Scientist: The target is the STAS/SEC14 domain-containing protein from Sandaracinus amylolyticus: MPPGADPEQLVQASIFEEVDALLEKGERFATMHDVRRAGKIDALRRKRFAEWVKAREAQMKKLLIAHAAIVSGELQRGAITALLWIRPAPTDMRVFTSTHDARSWLRERIAADRARP

The starting antibody Fv, numbered sequentially along each chain, is: VH: EVQLVESGGDLVKPGGSLKLSCAASGFTFSWFSMSWVRQTPDKRLEWVATISEYGSKTYYPDTVKGRFTISRDNAKNTLYLQMSSLKSEDTAMYYCTRGDLIYSPRSDEREYWGQGTSVTVSS VL: NIMMTQSPSSLAVSAGEKVTMNCKSSQSLLYSDFDLNYLAWYQQKPGQSPKLLIFWASNRESGVPDRFTGSGSGTDFTLTISSVQTEDLAVYYCHQFYKFSPKTFGGGTKLEIK

Co-folded model of the target and the binder:
Amino acid sequence: MPPGADPEQLVQASIFEEVDALLEKGERFATMHDVRRAGKIDALRRKRFAEWVKAREAQMKKLLIAHAAIVSGELQRGAITALLWIRPAPTDMRVFTSTHDARSWLRERIAADRARP
Amino acid sequence: EVQLVESGGDLVKPGGSLKLSCAASGFTFSWFSMSWVRQTPDKRLEWVATISEYGSKTYYPDTVKGRFTISRDNAKNTLYLQMSSLKSEDTAMYYCTRGDLIYSPRSDEREYWGQGTSVTVSS
Amino acid sequence: NIMMTQSPSSLAVSAGEKVTMNCKSSQSLLYSDFDLNYLAWYQQKPGQSPKLLIFWASNRESGVPDRFTGSGSGTDFTLTISSVQTEDLAVYYCHQFYKFSPKTFGGGTKLEIK
Repeated sequence: MPPGADPEQLVQASIFEEVDALLEKGERFATMHDVRRAGKIDALRRKRFAEWVKAREAQMKKLLIAHAAIVSGELQRGAITALLWIRPAPTDMRVFTSTHDARSWLRERIAADRARP
Repeated sequence: EVQLVESGGDLVKPGGSLKLSCAASGFTFSWFSMSWVRQTPDKRLEWVATISEYGSKTYYPDTVKGRFTISRDNAKNTLYLQMSSLKSEDTAMYYCTRGDLIYSPRSDEREYWGQGTSVTVSS
Repeated sequence: NIMMTQSPSSLAVSAGEKVTMNCKSSQSLLYSDFDLNYLAWYQQKPGQSPKLLIFWASNRESGVPDRFTGSGSGTDFTLTISSVQTEDLAVYYCHQFYKFSPKTFGGGTKLEIK
């Protein structure tokens, strides 16, 4: 791990880098990210997230099967749900407080994708 | 079309038990948390219970904790509310809702309410 | 528990008039880390179940007319109907979900059309 990195910023950068790598690979994918340590996300950071998503909207629509975010509690779940408000249509992004429920949902989404013509 | 149809409401005596059902259709049931919300005769709305998508988490207010149990059967697309030790204060219209009252602007994540089932607890 | 107080409890207006109703919470609903107010408004027409009208204090649900405006922050919130229509006859409830267990509703404001 690089020394001196802001843990909050590092979590965000890791997610963006992982998704960018998956988009570059060009295969359909599903992801799960633990964002329980996500910090303050003000209006500026929400705008930056929106711009990142919009730049990749077409690729995500083509390649993203589903994304699950894991949060620490219901207050954070509400806030992250509001953040996902700007996600590309019609990608299935959902927020969970249980890794068990997230894994179960992702398995169903992957199975449904494999069954598609 | 999303549909939520509650059933099992009845007249029961204090101390009695009752099990409510909510049949869900028109959407993938296991993708959504589910809730019960009741409306008392004075028109007050009260949240009663919430269950996560696969049942790993359940939530209750203190007014019903220990007396009510929310459960779901994802294979049957059905939500349940087992009520016991019923009190006159539990008299209400009971609504099934899709979601946990945390809101999204997406139409495929929209909150839906059923028509309700009536529970009366009276001597 | 977060108590929600609505005022007035009822009012009657003529069609075309502006209506303002208030909702006050016993503690702040602002999650300052995300600059979000955990407040929603519901509309319940006679004989119907409640329907979501406004979420996150100021965002209209799909299909809600522009005449409905939610505003406010922290503990004080307002629902405004700029030009009331006859179909707006309903009870309006505010709802907090800042504290998830228990989530709570206001006592409602009944709107009647003269």

Colleague: Every structure and binding outcome here is predicted, not measured.

Scientist: Might heavy-chain Tyr54 to Arg, with light-chain Phe100 to Leu, be expected to bind more poorly?

Colleague: Yes, far poorer binding is expected. Originally, Tyr54 lies against target Asp101, Ser104, Trp105 and Glu108 and hydrogen-bonds to Glu108, while Phe100 rests on target Glu74. The mutant has no reliable placement, so losing those rings is only a plausible cause. The starting design remains the template, our best so far.

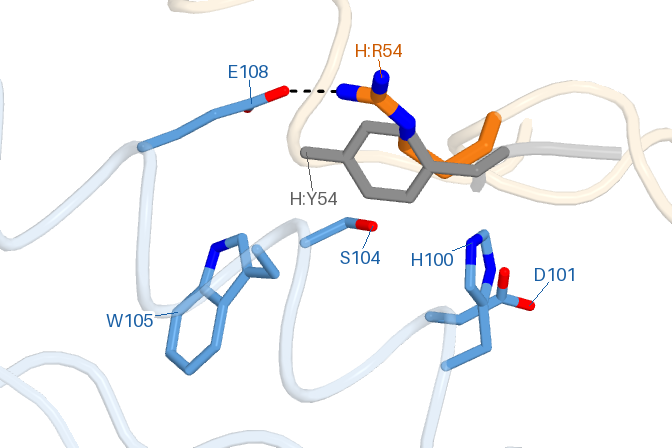
Heavy-chain Tyr54 to Arg near target Asp101, Trp105 and Glu108, with the old side chain gray, the new one orange and target residues blue. In every panel, a dashed line is a polar contact in that particular model; some don't hold up in repeat predictions, and the text doesn't count them.

Scientist: How does heavy-chain Glu53 to Tyr, with light-chain Tyr31 to Met, compare with the template?

Colleague: Its predicted affinity matches closely. Tyr53 keeps the contact with target Phe96 and removes a negative charge beside target Asp101. Met31 covers target Leu75 and Ala79 as tyrosine does, suggesting that hydrophobic bulk suffices there. A few contacts shift elsewhere, and neither mutation is kept.

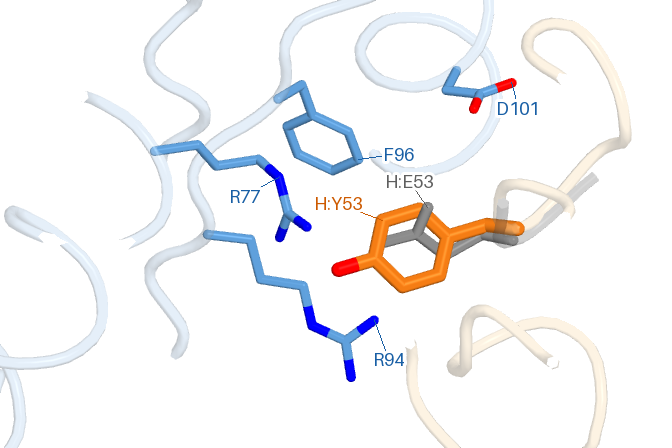
Heavy-chain Glu53 to Tyr near target Phe96 and Asp101.

Scientist: Is binding preserved with heavy-chain Ile102 to Arg and light-chain Asp33 to Lys?

Colleague: No, it's predicted to be reduced. Ile102 sits on target Gly78 and Thr81, whereas arginine also reaches Glu74. Lys33 stays beside target Lys40 but trades a backbone hydrogen bond with Ile41 for a bond to Ala38. Heavy-chain Asp100 loses its salt bridge to target Arg77, although heavy-chain Glu53 gains one. Added positive charge may suit these basic neighbours poorly.

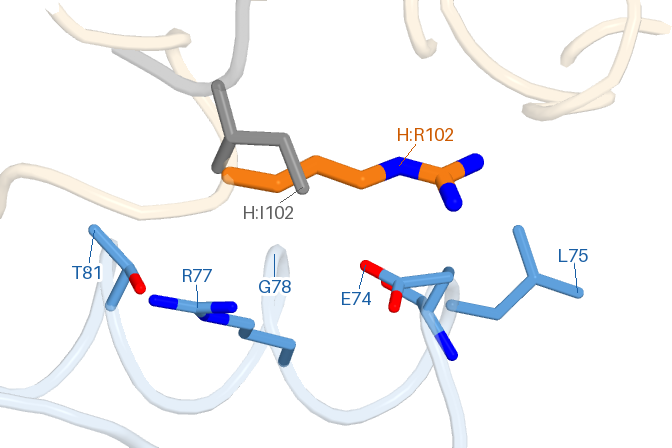
Heavy-chain Ile102 to Arg near target Glu74, Arg77, Gly78 and Thr81.

Scientist: Might heavy-chain Tyr54 to Asp, with light-chain Tyr31 to Glu, weaken binding?

Colleague: Yes, a large loss is predicted, with no dependable pose. Asp54 would replace a broad ring with an acid near target Asp101 and Glu108, and Glu31 would put charge against hydrophobic target Leu75 and Ala79. Either could be costly.

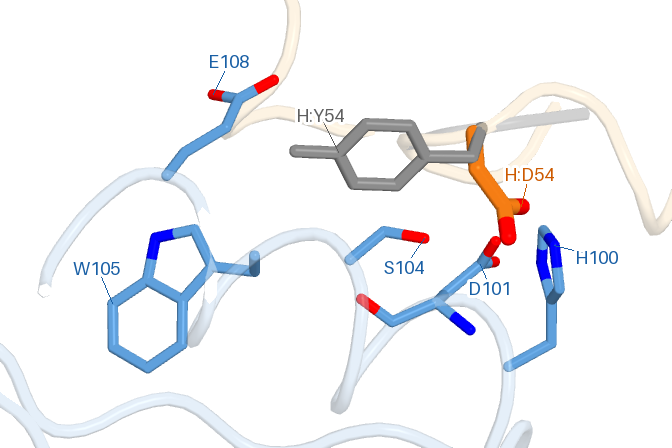
Heavy-chain Tyr54 to Asp, laid onto the template's pose, near target Asp101, Trp105 and Glu108.

Scientist: Where does heavy-chain Ser52 to Asp, with light-chain Tyr31 to Phe, stand against the template?

Colleague: It is predicted to fall far short, and its position on the target is uncertain. Ser52 hydrogen-bonds to target Asp101, which would probably repel aspartate. Phe31 retains a ring for target Leu75 and Ala79, so I suspect Asp52, though this pair cannot prove it.

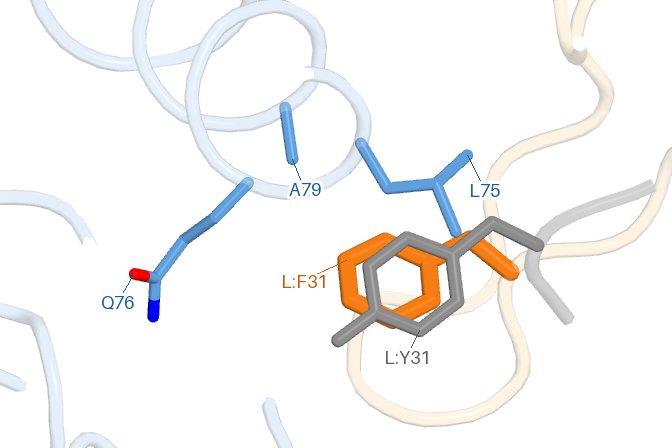
Light-chain Tyr31 to Phe near target Leu75, Gln76 and Ala79.

Scientist: Does binding survive heavy-chain Ser56 to Glu and heavy-chain Glu109 to Gln?

Colleague: Yes, it's essentially preserved in the prediction. Position 56 gives up hydrogen bonds to target Ser98 and Asp101, and the glutamate leans on His100, close to Asp101's like charge. Position 109 swaps a salt bridge with target Arg87 for a hydrogen bond to Asp92. The new contacts may offset the losses, and the template stays.

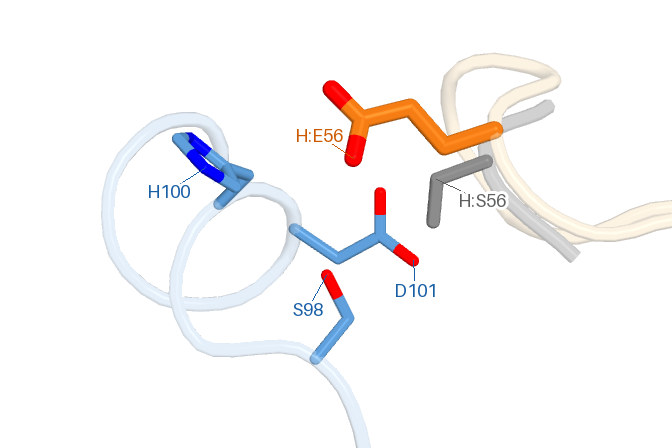
Heavy-chain Ser56 to Glu near target Ser98, His100 and Asp101.

Scientist: Would you expect poorer binding from heavy-chain Phe32 to Ala with light-chain Trp56 to Val?

Colleague: No, predicted binding is similar. Ala32 loses the ring's contact with target Arg94, and Val56 only grazes target Ala82, where tryptophan covers Gly78 and Ala82. New salt bridges may compensate: heavy-chain Glu53 to target Arg77, and heavy-chain Glu109 to target Arg94. Both rings look dispensable, but the template is unchanged.

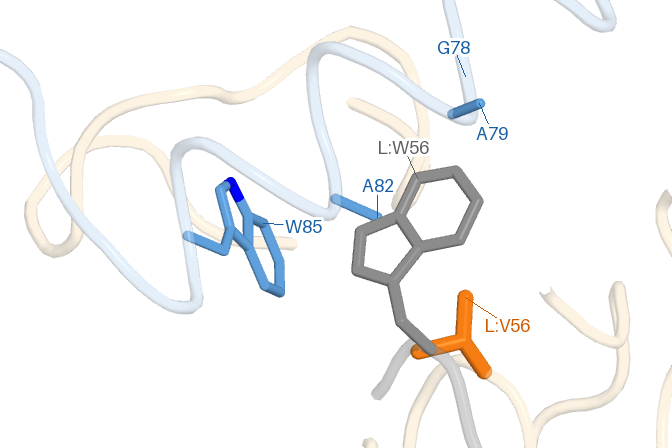
Light-chain Trp56 to Val near target Gly78, Ala82 and Trp85.

Scientist: How does heavy-chain Glu53 to Ser, with heavy-chain Asp100 to Thr, compare?

Colleague: Its predicted affinity is far lower, and no trustworthy pose emerges. In the template, Glu53 touches target Phe96 and Asp100 pairs with target Arg77. This mutant removes both acids seen to reach that arginine, perhaps leaving it without a partner.

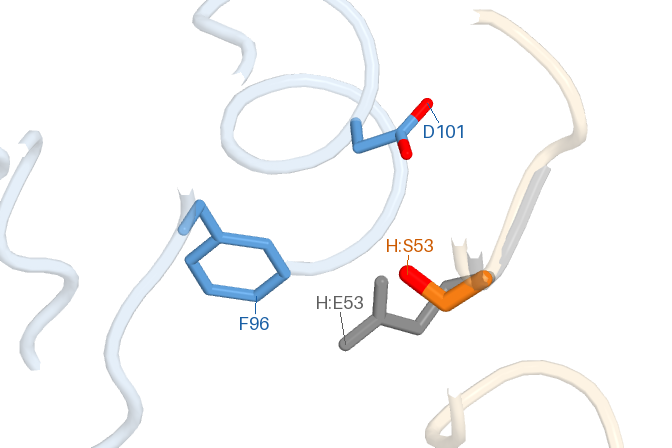
Heavy-chain Glu53 to Ser near target Phe96 and Asp101.

Scientist: Is binding retained with heavy-chain Tyr54 to Thr and light-chain Phe100 to Tyr?

Colleague: No, it's computed to be weaker. Thr54 hydrogen-bonds to target Asp101 and touches His100, but no longer reaches Ser104, Trp105 or Glu108. Tyr100 meets target Glu74 just as phenylalanine does. That points to the missing ring at 54, consistent with the arginine and aspartate mutants.

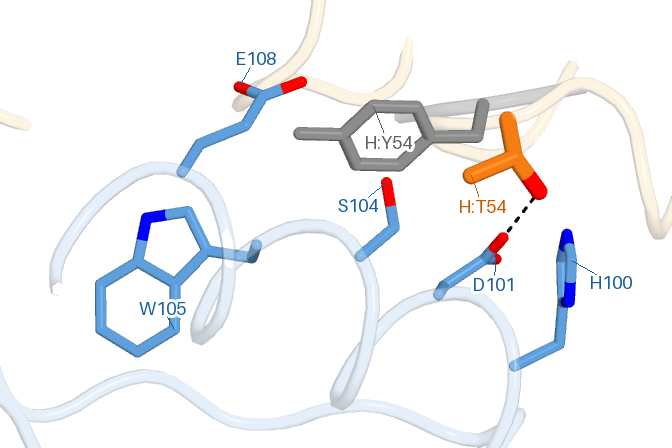
Heavy-chain Tyr54 to Thr near target His100, Asp101, Trp105 and Glu108.

Scientist: Might heavy-chain Ile102 to Ser, with light-chain Trp56 to Gln, bind more poorly?

Colleague: No, it is predicted to bind better. Ser102 lets go of target Gly78 and Thr81, and Gln56 leaves Gly78 and just brushes Ala82. Meanwhile, heavy-chain Leu101 settles onto target Arg77 and Gly78. Less bulk may let the CDR-H3 loop fit this helix better, though neither mutation can be credited alone. This becomes the template.

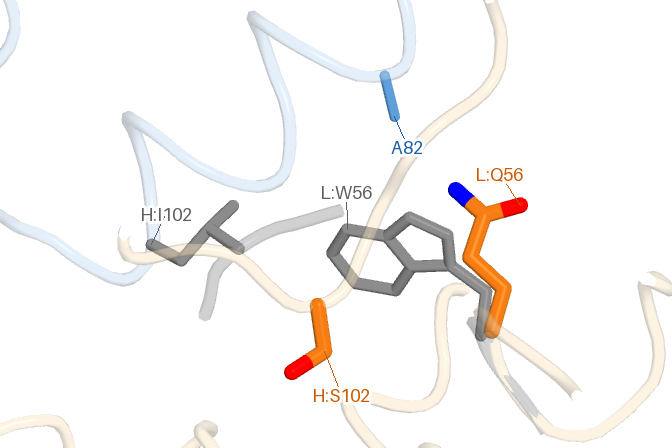
Heavy-chain Ile102 to Ser and light-chain Trp56 to Gln, with target Ala82 and the old binder laid onto the new pose.

Scientist: How does heavy-chain Ser52 to Leu, with light-chain Tyr38 to Leu, measure up to that template?

Colleague: It falls far short in predicted affinity. Leu52 loses serine's hydrogen bond to target Asp101 and makes only glancing contacts. Tyr38 lies on target Leu75 and Gly78 and hydrogen-bonds to the backbone of Leu75 and Ala79, whereas leucine hardly reaches the helix. Both changes probably spoil a close polar fit.

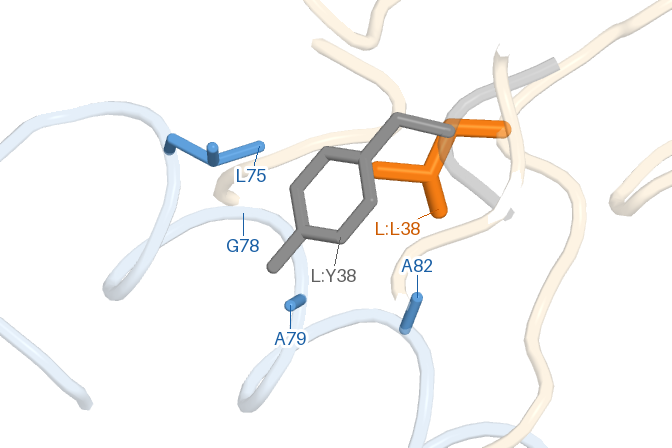
Light-chain Tyr38 to Leu near target Leu75, Gly78 and Ala79.

Scientist: Is binding preserved with heavy-chain Tyr59 to Arg and heavy-chain Asp100 to Gln?

Colleague: No, a reduction is predicted. Tyr59 rests on target Glu74 and hydrogen-bonds to it, while arginine scarcely touches it despite its opposite charge. Gln100 contacts target Arg77 without a salt bridge, which heavy-chain Glu53 supplies instead. Heavy-chain Leu101 also loses its hold on target Arg77 and Gly78, which may contribute.

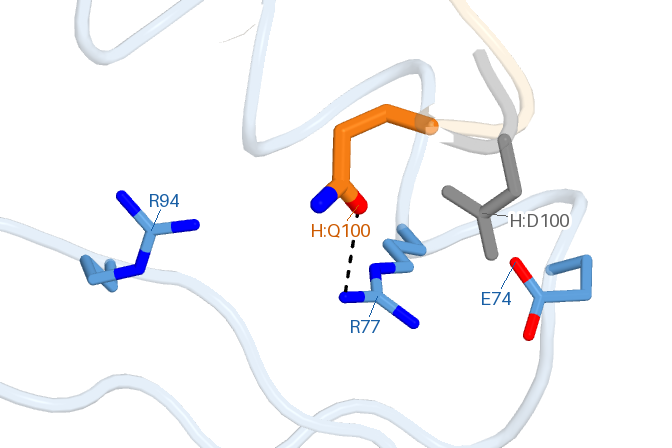
Heavy-chain Asp100 to Gln near target Glu74, Arg77 and Arg94.

Scientist: Might heavy-chain Gly55 to Asp, with heavy-chain Tyr103 to Trp, bind less well?

Colleague: No, stronger binding is expected, though the mutated residues' own contacts don't explain it. Gly55 skims target Asp101, and aspartate makes no lasting contact. Tyr103 lies on target Thr81 and Trp85, while tryptophan only grazes Gly78 and Thr81.

The benefit may be indirect. On the heavy chain, Trp31 gains a hydrogen bond to target Glu108, Tyr54 gains one to the backbone of target Trp105, and Glu53 pairs with target Arg77, although Ser30 and Ser52 lose hydrogen bonds. Both mutations join the template.

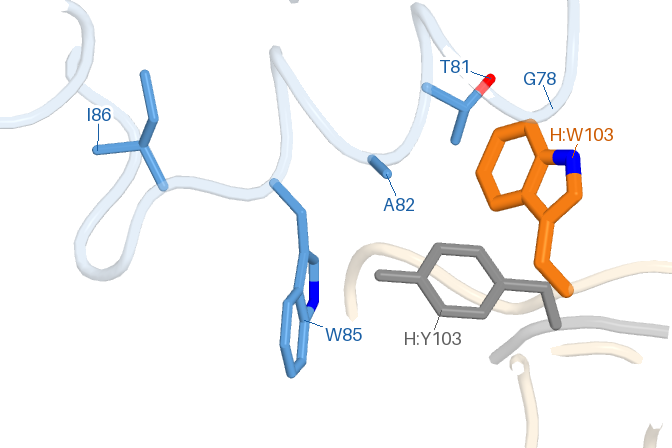
Heavy-chain Tyr103 to Trp near target Gly78, Thr81 and Trp85.

Scientist: How does heavy-chain Trp31 to Phe, with light-chain Tyr38 to Phe, compare?

Colleague: Its predicted binding is far weaker. Phe31 still touches target Trp105 and Arg109 but lacks tryptophan's hydrogen bond to Glu108. Phe38 still covers target Leu75 and Gly78 but has no hydroxyl to bond with the backbone. The bond from heavy-chain Tyr54 to target Glu108 and the bridge from heavy-chain Glu53 to target Arg77 also disappear. Rings alone seem insufficient, though the two mutations' effects cannot be separated.

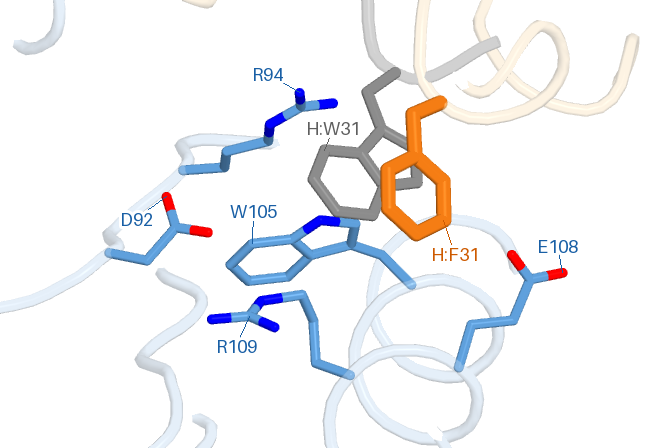
Heavy-chain Trp31 to Phe near target Arg94, Trp105, Glu108 and Arg109.

Scientist: Which design is best overall?

Colleague: The one carrying heavy-chain Gly55 to Asp, Ile102 to Ser and Tyr103 to Trp, plus light-chain Trp56 to Gln. It is predicted to bind far better than the start, with moderate confidence in the interface.

Its sequence is: VH: EVQLVESGGDLVKPGGSLKLSCAASGFTFSWFSMSWVRQTPDKRLEWVATISEYDSKTYYPDTVKGRFTISRDNAKNTLYLQMSSLKSEDTAMYYCTRGDLSWSPRSDEREYWGQGTSVTVSS VL: NIMMTQSPSSLAVSAGEKVTMNCKSSQSLLYSDFDLNYLAWYQQKPGQSPKLLIFQASNRESGVPDRFTGSGSGTDFTLTISSVQTEDLAVYYCHQFYKFSPKTFGGGTKLEIK

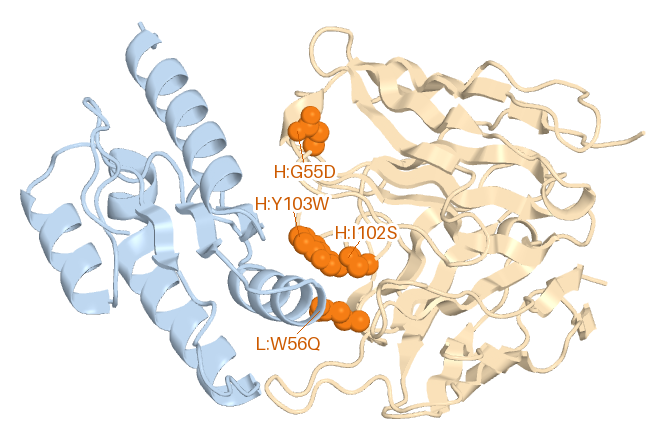
The final complex, with the target pale blue, the binder pale orange and the side chains that differ from the start as orange spheres.

Scientist: So what does this target want from a binder?

Colleague: With the caution that every mutation came in a pair, the predictions favor aromatics that also hydrogen-bond. These are heavy-chain Trp31 and Tyr54 at target Trp105 and Glu108, heavy-chain Tyr59 at target Glu74, and light-chain Tyr38 on the helix around target Leu75 and Ala79. Light-chain position 31 appears to need hydrophobic bulk beside that helix, while smaller polar residues suit heavy-chain 102 and light-chain 56.

They also favor a small serine at heavy-chain 52, and an acid within reach of target Arg77, with both heavy-chain Glu53 and Asp100 retained in the best design. Avoid replacing heavy-chain Tyr54, stripping the hydrogen-bonding groups from those aromatics, or removing both acids, and be wary of adding positive charge near target Lys40 and Arg77.